The target was the toxin CcdB from Enterobacterales: MQFDVYEYKRTSHYQLFVDVQSNILDTPGFRMAIPLVDASLLSEKVSKELLPIVQLNGTAYRLKTDDVVSVSKSVFGDKVGSLAIYETEIKDAINMLFWGV

The starting binder was a nanobody, numbered sequentially along its chain: QVQLQESGGGLVQAGGSLRLSCAASGRTSSIDAMGWFRQAPGKEREFVAAIVLGVDTTNYADSVKGRFTISRDNAKNTVYLQMNSLKPEDTAVYYCAAKTLTATRRIITYWGQGTQVTVSS

In silico complex, binder last:
């Protein structure tokens, strides 16, 4: 589901990612996903508009929007939560990445 | 690799409506976002509205919020711009744009040839 957070099923540099693909759009074999990193790993000077801070299961993360990827569903591991409450912030970051606005 | 064809422009009286279409062809499976820009005579090209297709999120310039709606055809690589409550200030050439995020995380922009919208007072 859109804004659900998964572990990677395969070995990855990143541990977690958020699925940002629309639930309505049928795309053959690929979903847009943004990796999460522990918020303490990035300077507070890094743009919060492009790399939003989110809380997931008591831990603060940054969405690495600049590392967005289109991935096969085959890399979806266990669901660990949802970032649906951050929908606006995530969509704003994606718009900033593509359109600068 | 991607070609864009705009249609639906024309002459309309102030307060009227037009619907622009942009059909993409070529390597359309690589398109991640589509949008509209406009350029009035003697002015710089300005952002109007856009959609990130997979995410299904839209963004609008402040000058068109509430009057213009961008949408897409789920079965086709076509986006639409519904323009309501048109003002003479909306007179411009409207350009469709498409954006592709490459495997090396570069964003490539493709442009259409433009369609004229003229709003008479």
């Amino acid at each position: 589901m859109q804004f659900d957070v998964y572990e990677y099923k395969r070995t990855s540099h990143y541990q977690l990612f958020v699925d940002v693909q629309s639930n309505i759009l049928d795309t053959p074999g690929f979903r847009m996903a943004i990796p999460l990193v522990d918020a303490s790993l990035l300077s507070e000077k890094v743009s919060k508009e492009l790399l939003p801070i989110v809380q997931l299961n008591g831990t603060a993360y940054r969405l690495k929007t600049d590392d967005v990827v289109s991935v096969s569903k085959s890399v979806f591991g266990d669901k660990v939560g949802s970032l649906a409450i951050y929908e606006t912030e995530i969509k704003d970051a994606i718009n900033m990445l593509f359109w600068g606005v | 690799q991607v070609q864009l064809q705009e249609s639906g422009g024309g002459l309309v009286q102030a307060g009227g409506s037009l619907r622009l279409s942009c059909a993409a062809s070529g390597r359309t499976s690589s398109i991640d976002a589509m949008g509209w820009f406009r350029q009035a005579p003697g002015k710089e090209r300005e952002f109007v509205a856009a959609i990130v297709l997979g995410v299904d999120t839209t963004n609008y310039a402040d000058s068109v919020k509430g009057r213009f709606t961008i949408s897409r055809d789920n079965a086709k690589n076509t986006v639409y711009l519904q323009m309501n409550s048109l003002k003479p200030e909306d007179t411009a050439v409207y350009y469709c744009a498409a954006k592709t995020l490459t495997a090396t995380r570069r964003i490539i922009t493709y442009w259409g040839q433009g369609t004229q919208v003229t709003v008479s007072s």

All structures and outcomes here are model predictions, and experiments might show otherwise.

## Variant 1: G54F and D56E

With the CDR2 swaps G54F and D56E, the modelled interaction got stronger. F54 kept glycine's backbone hydrogen bond with target S22, lost the one to Q21, and packed against V20, M32, I94 and F98. E56 lay against target S22, I24 and L25, where aspartate had only grazed the surface. Covering this largely hydrophobic area probably outweighed the contacts lost at binder V55 and N59, though neither swap was tested alone. This variant became the incumbent.

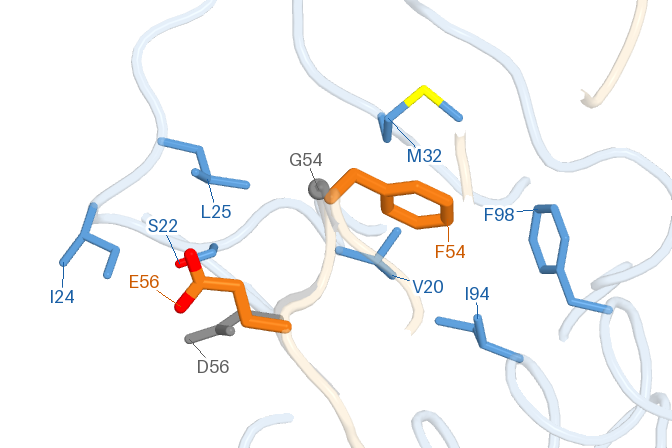
G54F and D56E near target V20, S22, I24, L25, M32, I94 and F98, with old side chains gray, new ones orange and target residues blue. In every panel, a dashed line is a polar contact in that particular model; the discussion ignores those that don't recur across predictions.

## Variant 2: N59M, K99S and R105D

Combining N59M in CDR2 with K99S and R105D in CDR3 gave a large predicted loss, and no reliable pose emerged. Binder N59 and K99 had hydrogen-bonded to the backbones of target V101 and F98, while R105 formed a salt bridge with D67. Methionine cannot replace an amide, serine lacks lysine's reach, and aspartate could repel D67, so any swap might have been responsible.

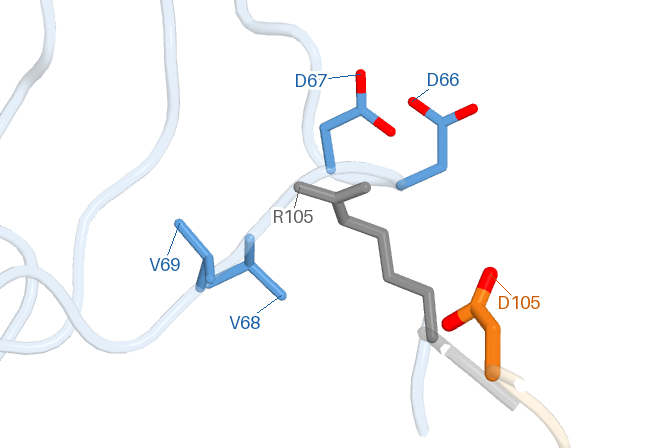
R105D laid onto the incumbent's pose near target D66 to V69.

## Variant 3: I107F

The CDR3 swap I107F left the modelled interaction essentially unchanged. Phenylalanine covered target L97 and F98 as isoleucine had, suggesting that either hydrophobic shape suited the site. Binder R105 gained a hydrogen bond to the target's D66 backbone, while K99 stopped packing on F98. The incumbent stayed.

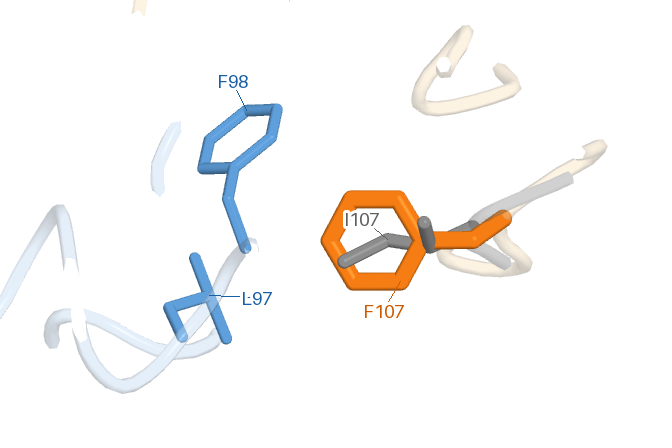
I107F beside target L97 and F98.

## Variant 4: T57H and R105G

T57H in CDR2, paired with R105G, was predicted to destabilize the complex severely. Threonine had rested against target K91, where histidine may have been too bulky, and glycine could not preserve the salt bridge to D67. Without a dependable pose, the cause remained open.

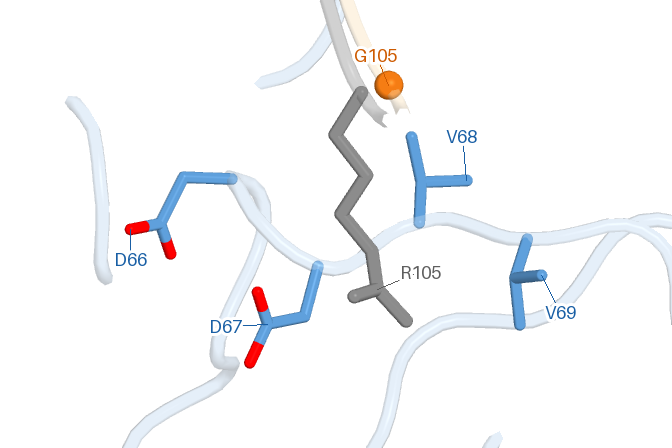
R105G placed on the incumbent's pose near target D66 to V69.

## Variant 5: T104S

T104S in CDR3 brought neither a predicted gain nor a loss, and was not kept. Neither side chain touched the target consistently. Neighboring R105 traded its salt bridge with target D67 for a hydrogen bond to the D66 backbone, hinting that this particular charge pair was replaceable.

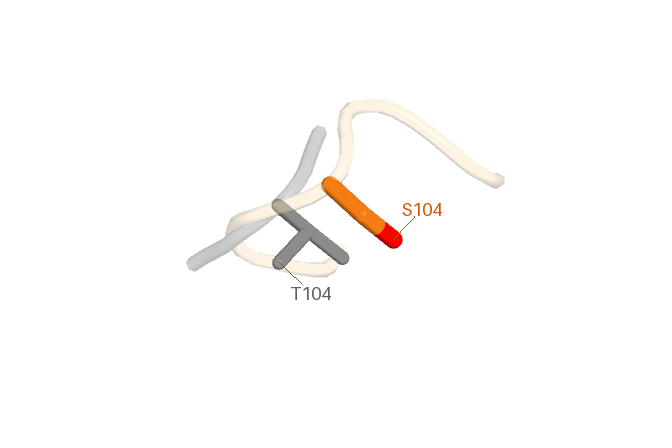
T104S, with no target residue close enough to draw.

## Variant 6: F54V, V55I and L101P

The modelled interaction became much weaker with F54V and V55I in CDR2 and L101P in CDR3. Valine would fill less of the patch under binder F54, isoleucine would add bulk against target K91 and I94, and proline would constrain the loop where leucine had met V68 and F98. The pose was too uncertain to separate these possibilities.

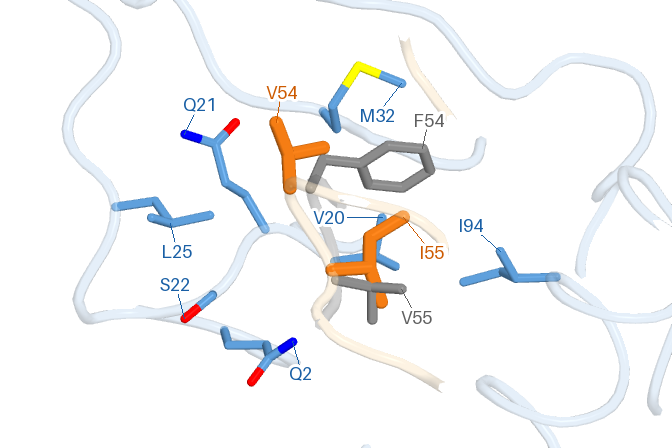
F54V and V55I among target Q2, V20, Q21, S22, L25, M32 and I94.

## Variant 7: G35A

G35A in CDR1 produced a predicted loss. Glycine had scarcely reached target W99, whereas alanine's methyl group pressed against it. The extra contact probably meant crowding: glycine may have been useful for the room it left the tryptophan.

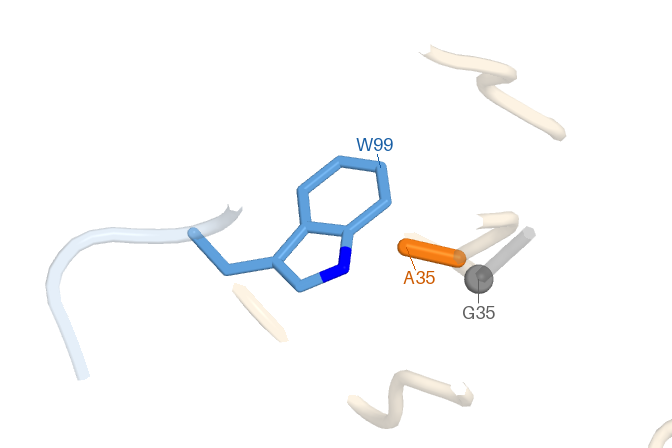
G35A next to target W99.

## Variant 8: A33R, F54P and T57I

A large predicted loss followed A33R in CDR1 together with F54P and T57I, and the binder had no trustworthy placement. Arginine introduced bulk and charge where alanine had met target F98 and W99. Proline removed the aromatic ring at binder position 54 along with its backbone hydrogen-bond donor, and isoleucine enlarged the residue facing target K91. Each could have contributed.

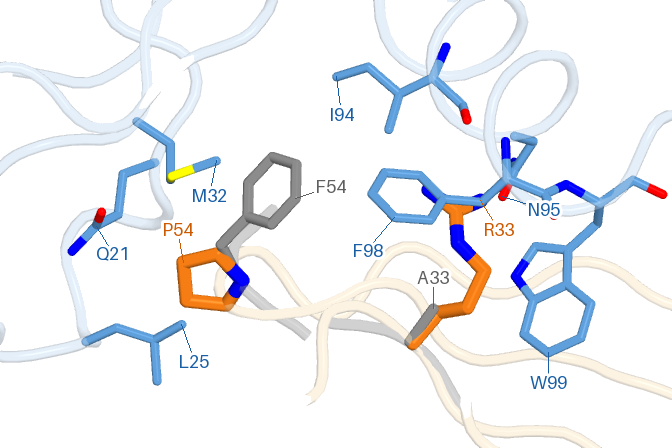
F54P and A33R laid onto the incumbent's pose near target Q21, L25, M32, I94, N95, F98 and W99.

## Variant 9: T57A

On its own, T57A was predicted to stabilize the complex. Alanine packed against target K91 just as threonine had, so the contacts did not explain the gain. A preference for a small residue would fit the earlier histidine and isoleucine results, although both involved other swaps. T57A joined the incumbent.

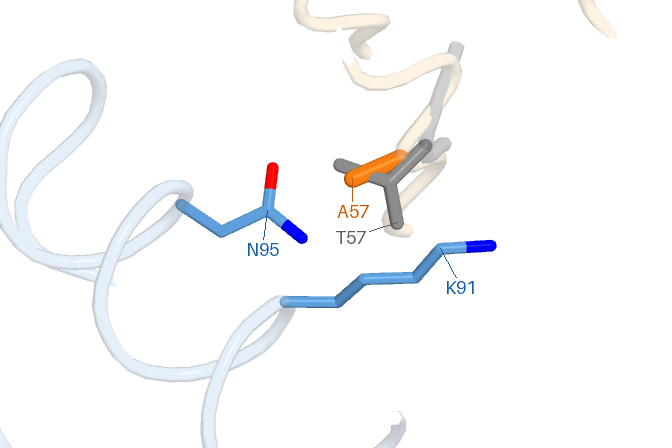
T57A beside target K91 and N95.

## Variant 10: V52W

V52W in CDR2 made the modelled interaction far weaker and left the pose unresolved. Valine had sat against target I94 and F98, which binder F54 also touched. Tryptophan was probably too large for that shared space.

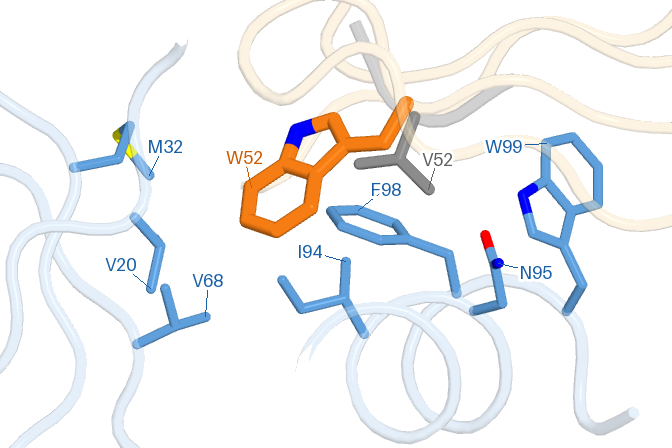
V52W among target V20, M32, V68, I94, N95, F98 and W99.

## Variant 11: F54M and A97M

Together, F54M and the CDR3 swap A97M were predicted to destabilize the complex greatly, with no convincing pose. A flexible chain replaced the ring that covered target V20, M32, V68, I94 and F98, while a long side chain replaced the alanine against W99. Poorer filling at the first site, crowding at the second, or both could have accounted for it.

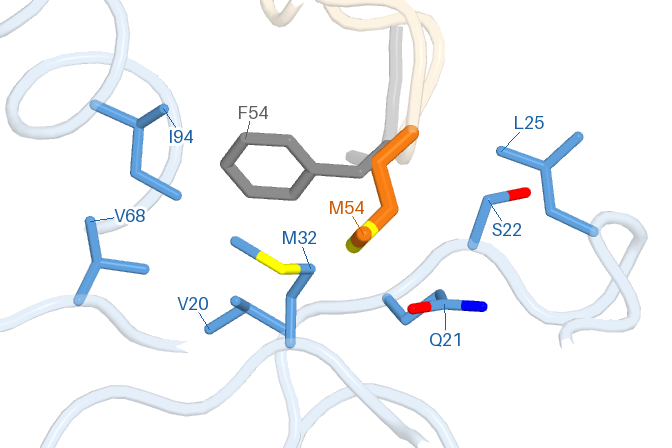
F54M placed on the incumbent's pose near target V20, Q21, S22, L25, M32, V68 and I94.

## Variant 12: I51F, E56V and T58V

The CDR2 swaps I51F, E56V and T58V weakened the modelled interaction. Binder positions 51 and 58 remained only marginally in touch with target W99 and N95. V56 lost glutamate's packing against target S22 and I24, and F54 no longer met V68. Lost reach at position 56 was a plausible cause, but it was not isolated.

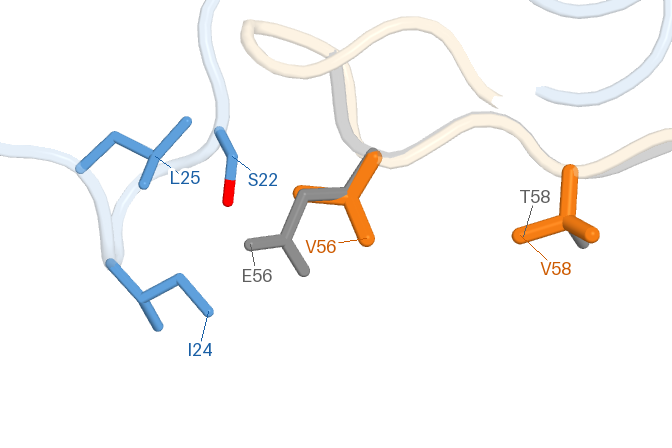
E56V and T58V near target S22, I24 and L25.

## Variant 13: K99Y

K99Y alone caused a large predicted loss. Lysine had laid its carbon chain against target F98 and W99 and hydrogen-bonded to the F98 backbone. No reliable pose was found for tyrosine, whose rigid ring probably could not do both jobs; neither, presumably, could the short serine tried earlier.

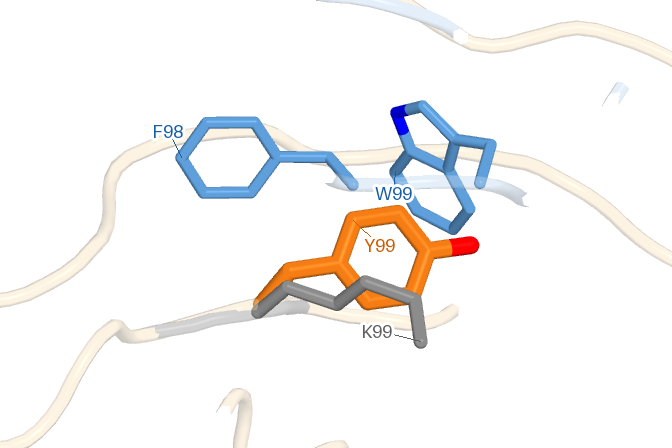
K99Y laid onto the incumbent's pose beside target F98 and W99.

## Variant 14: L53F, T100I and I107F

L53F in CDR2, with T100I and I107F in CDR3, yielded a predicted gain. F53 only brushed target L25, like leucine before it; position 100 still had no steady contact; and F107 retained the packing on L97 and F98. Elsewhere, binder N59 regained contact with target N95, and R105 hydrogen-bonded to the D67 backbone. Since I107F had been neutral in an earlier incumbent, the other swaps or the combination may have adjusted the loops indirectly. All three were carried forward.

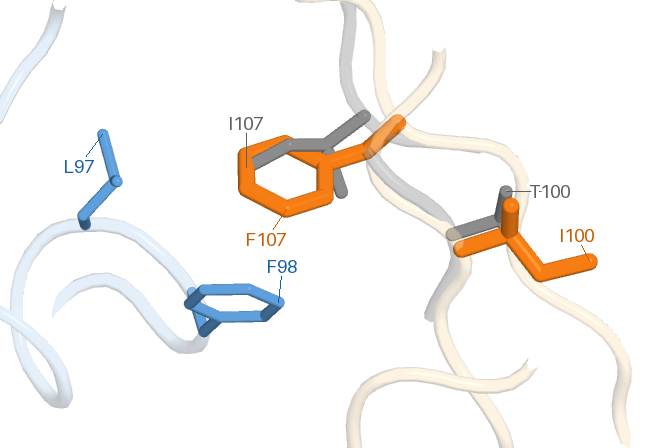
I107F and T100I, with target L97 and F98.

## Variant 15: I51L

The modelled interaction held steady with I51L. Both isomers made only glancing contact with target W99, which probably left little to change. The incumbent kept its isoleucine.

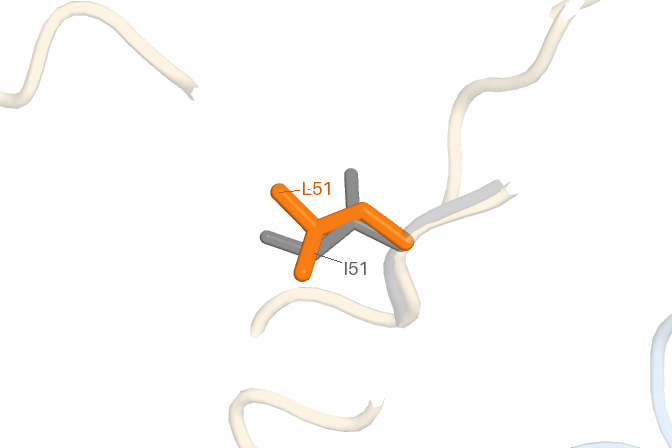
I51L, with no target residue near enough to show.

## Variant 16: A33S

A33S was predicted to destabilize the complex sharply, and no credible pose remained. Alanine had fitted against target F98 and W99. Burying a hydroxyl among those rings was probably costly, and, like the earlier arginine, serine was both larger and more polar than alanine.

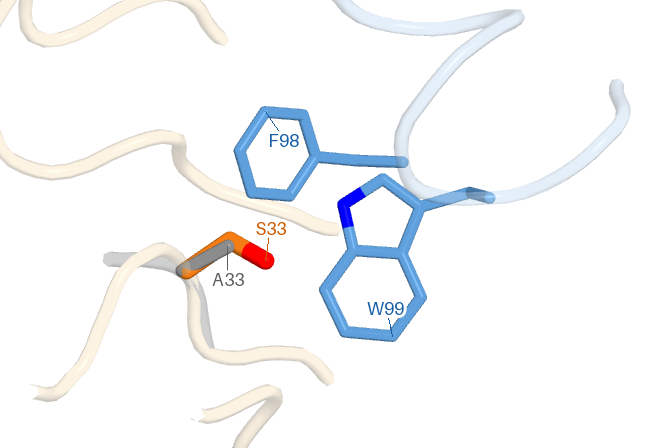
A33S placed on the incumbent's pose beside target F98 and W99.

## The resulting design

Variant 14 was the best overall, carrying L53F, G54F, D56E, T57A, T100I and I107F. Its modelled interaction was far stronger than that of the starting design, although the interface was predicted with only moderate confidence.

Its sequence was: QVQLQESGGGLVQAGGSLRLSCAASGRTSSIDAMGWFRQAPGKEREFVAAIVFFVEATNYADSVKGRFTISRDNAKNTVYLQMNSLKPEDTAVYYCAAKILTATRRFITYWGQGTQVTVSS

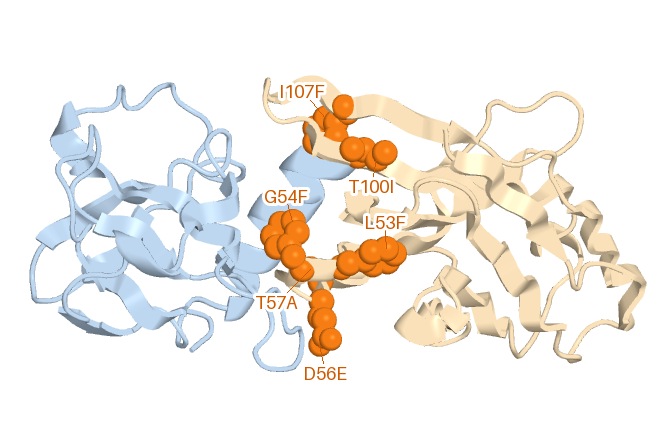
The final complex, with the target pale blue, the binder pale orange and side chains that differ from the start as orange spheres.

The predictions favored a close, mostly nonpolar fit around target F98 and W99. On the binder, that meant small residues at A33, G35 and probably A97, a compact V52, and support from F37, A50 and L101. K99 supplied both packing and a backbone hydrogen bond, while position 107 accepted isoleucine or phenylalanine against target L97 and F98.

In CDR2, the favored arrangement put F54 over target V20, M32, I94 and F98, the long E56 along S22 and I24, and a small A57 against K91. The support for F54 and E56, as for R105 opposite target D67, came only from combined swaps.

The predictions argued against adding bulk at binder positions 35 and 52, polarity at 33, or tyrosine in place of K99. Even one extra methyl group beside the target's W99 brought a predicted loss.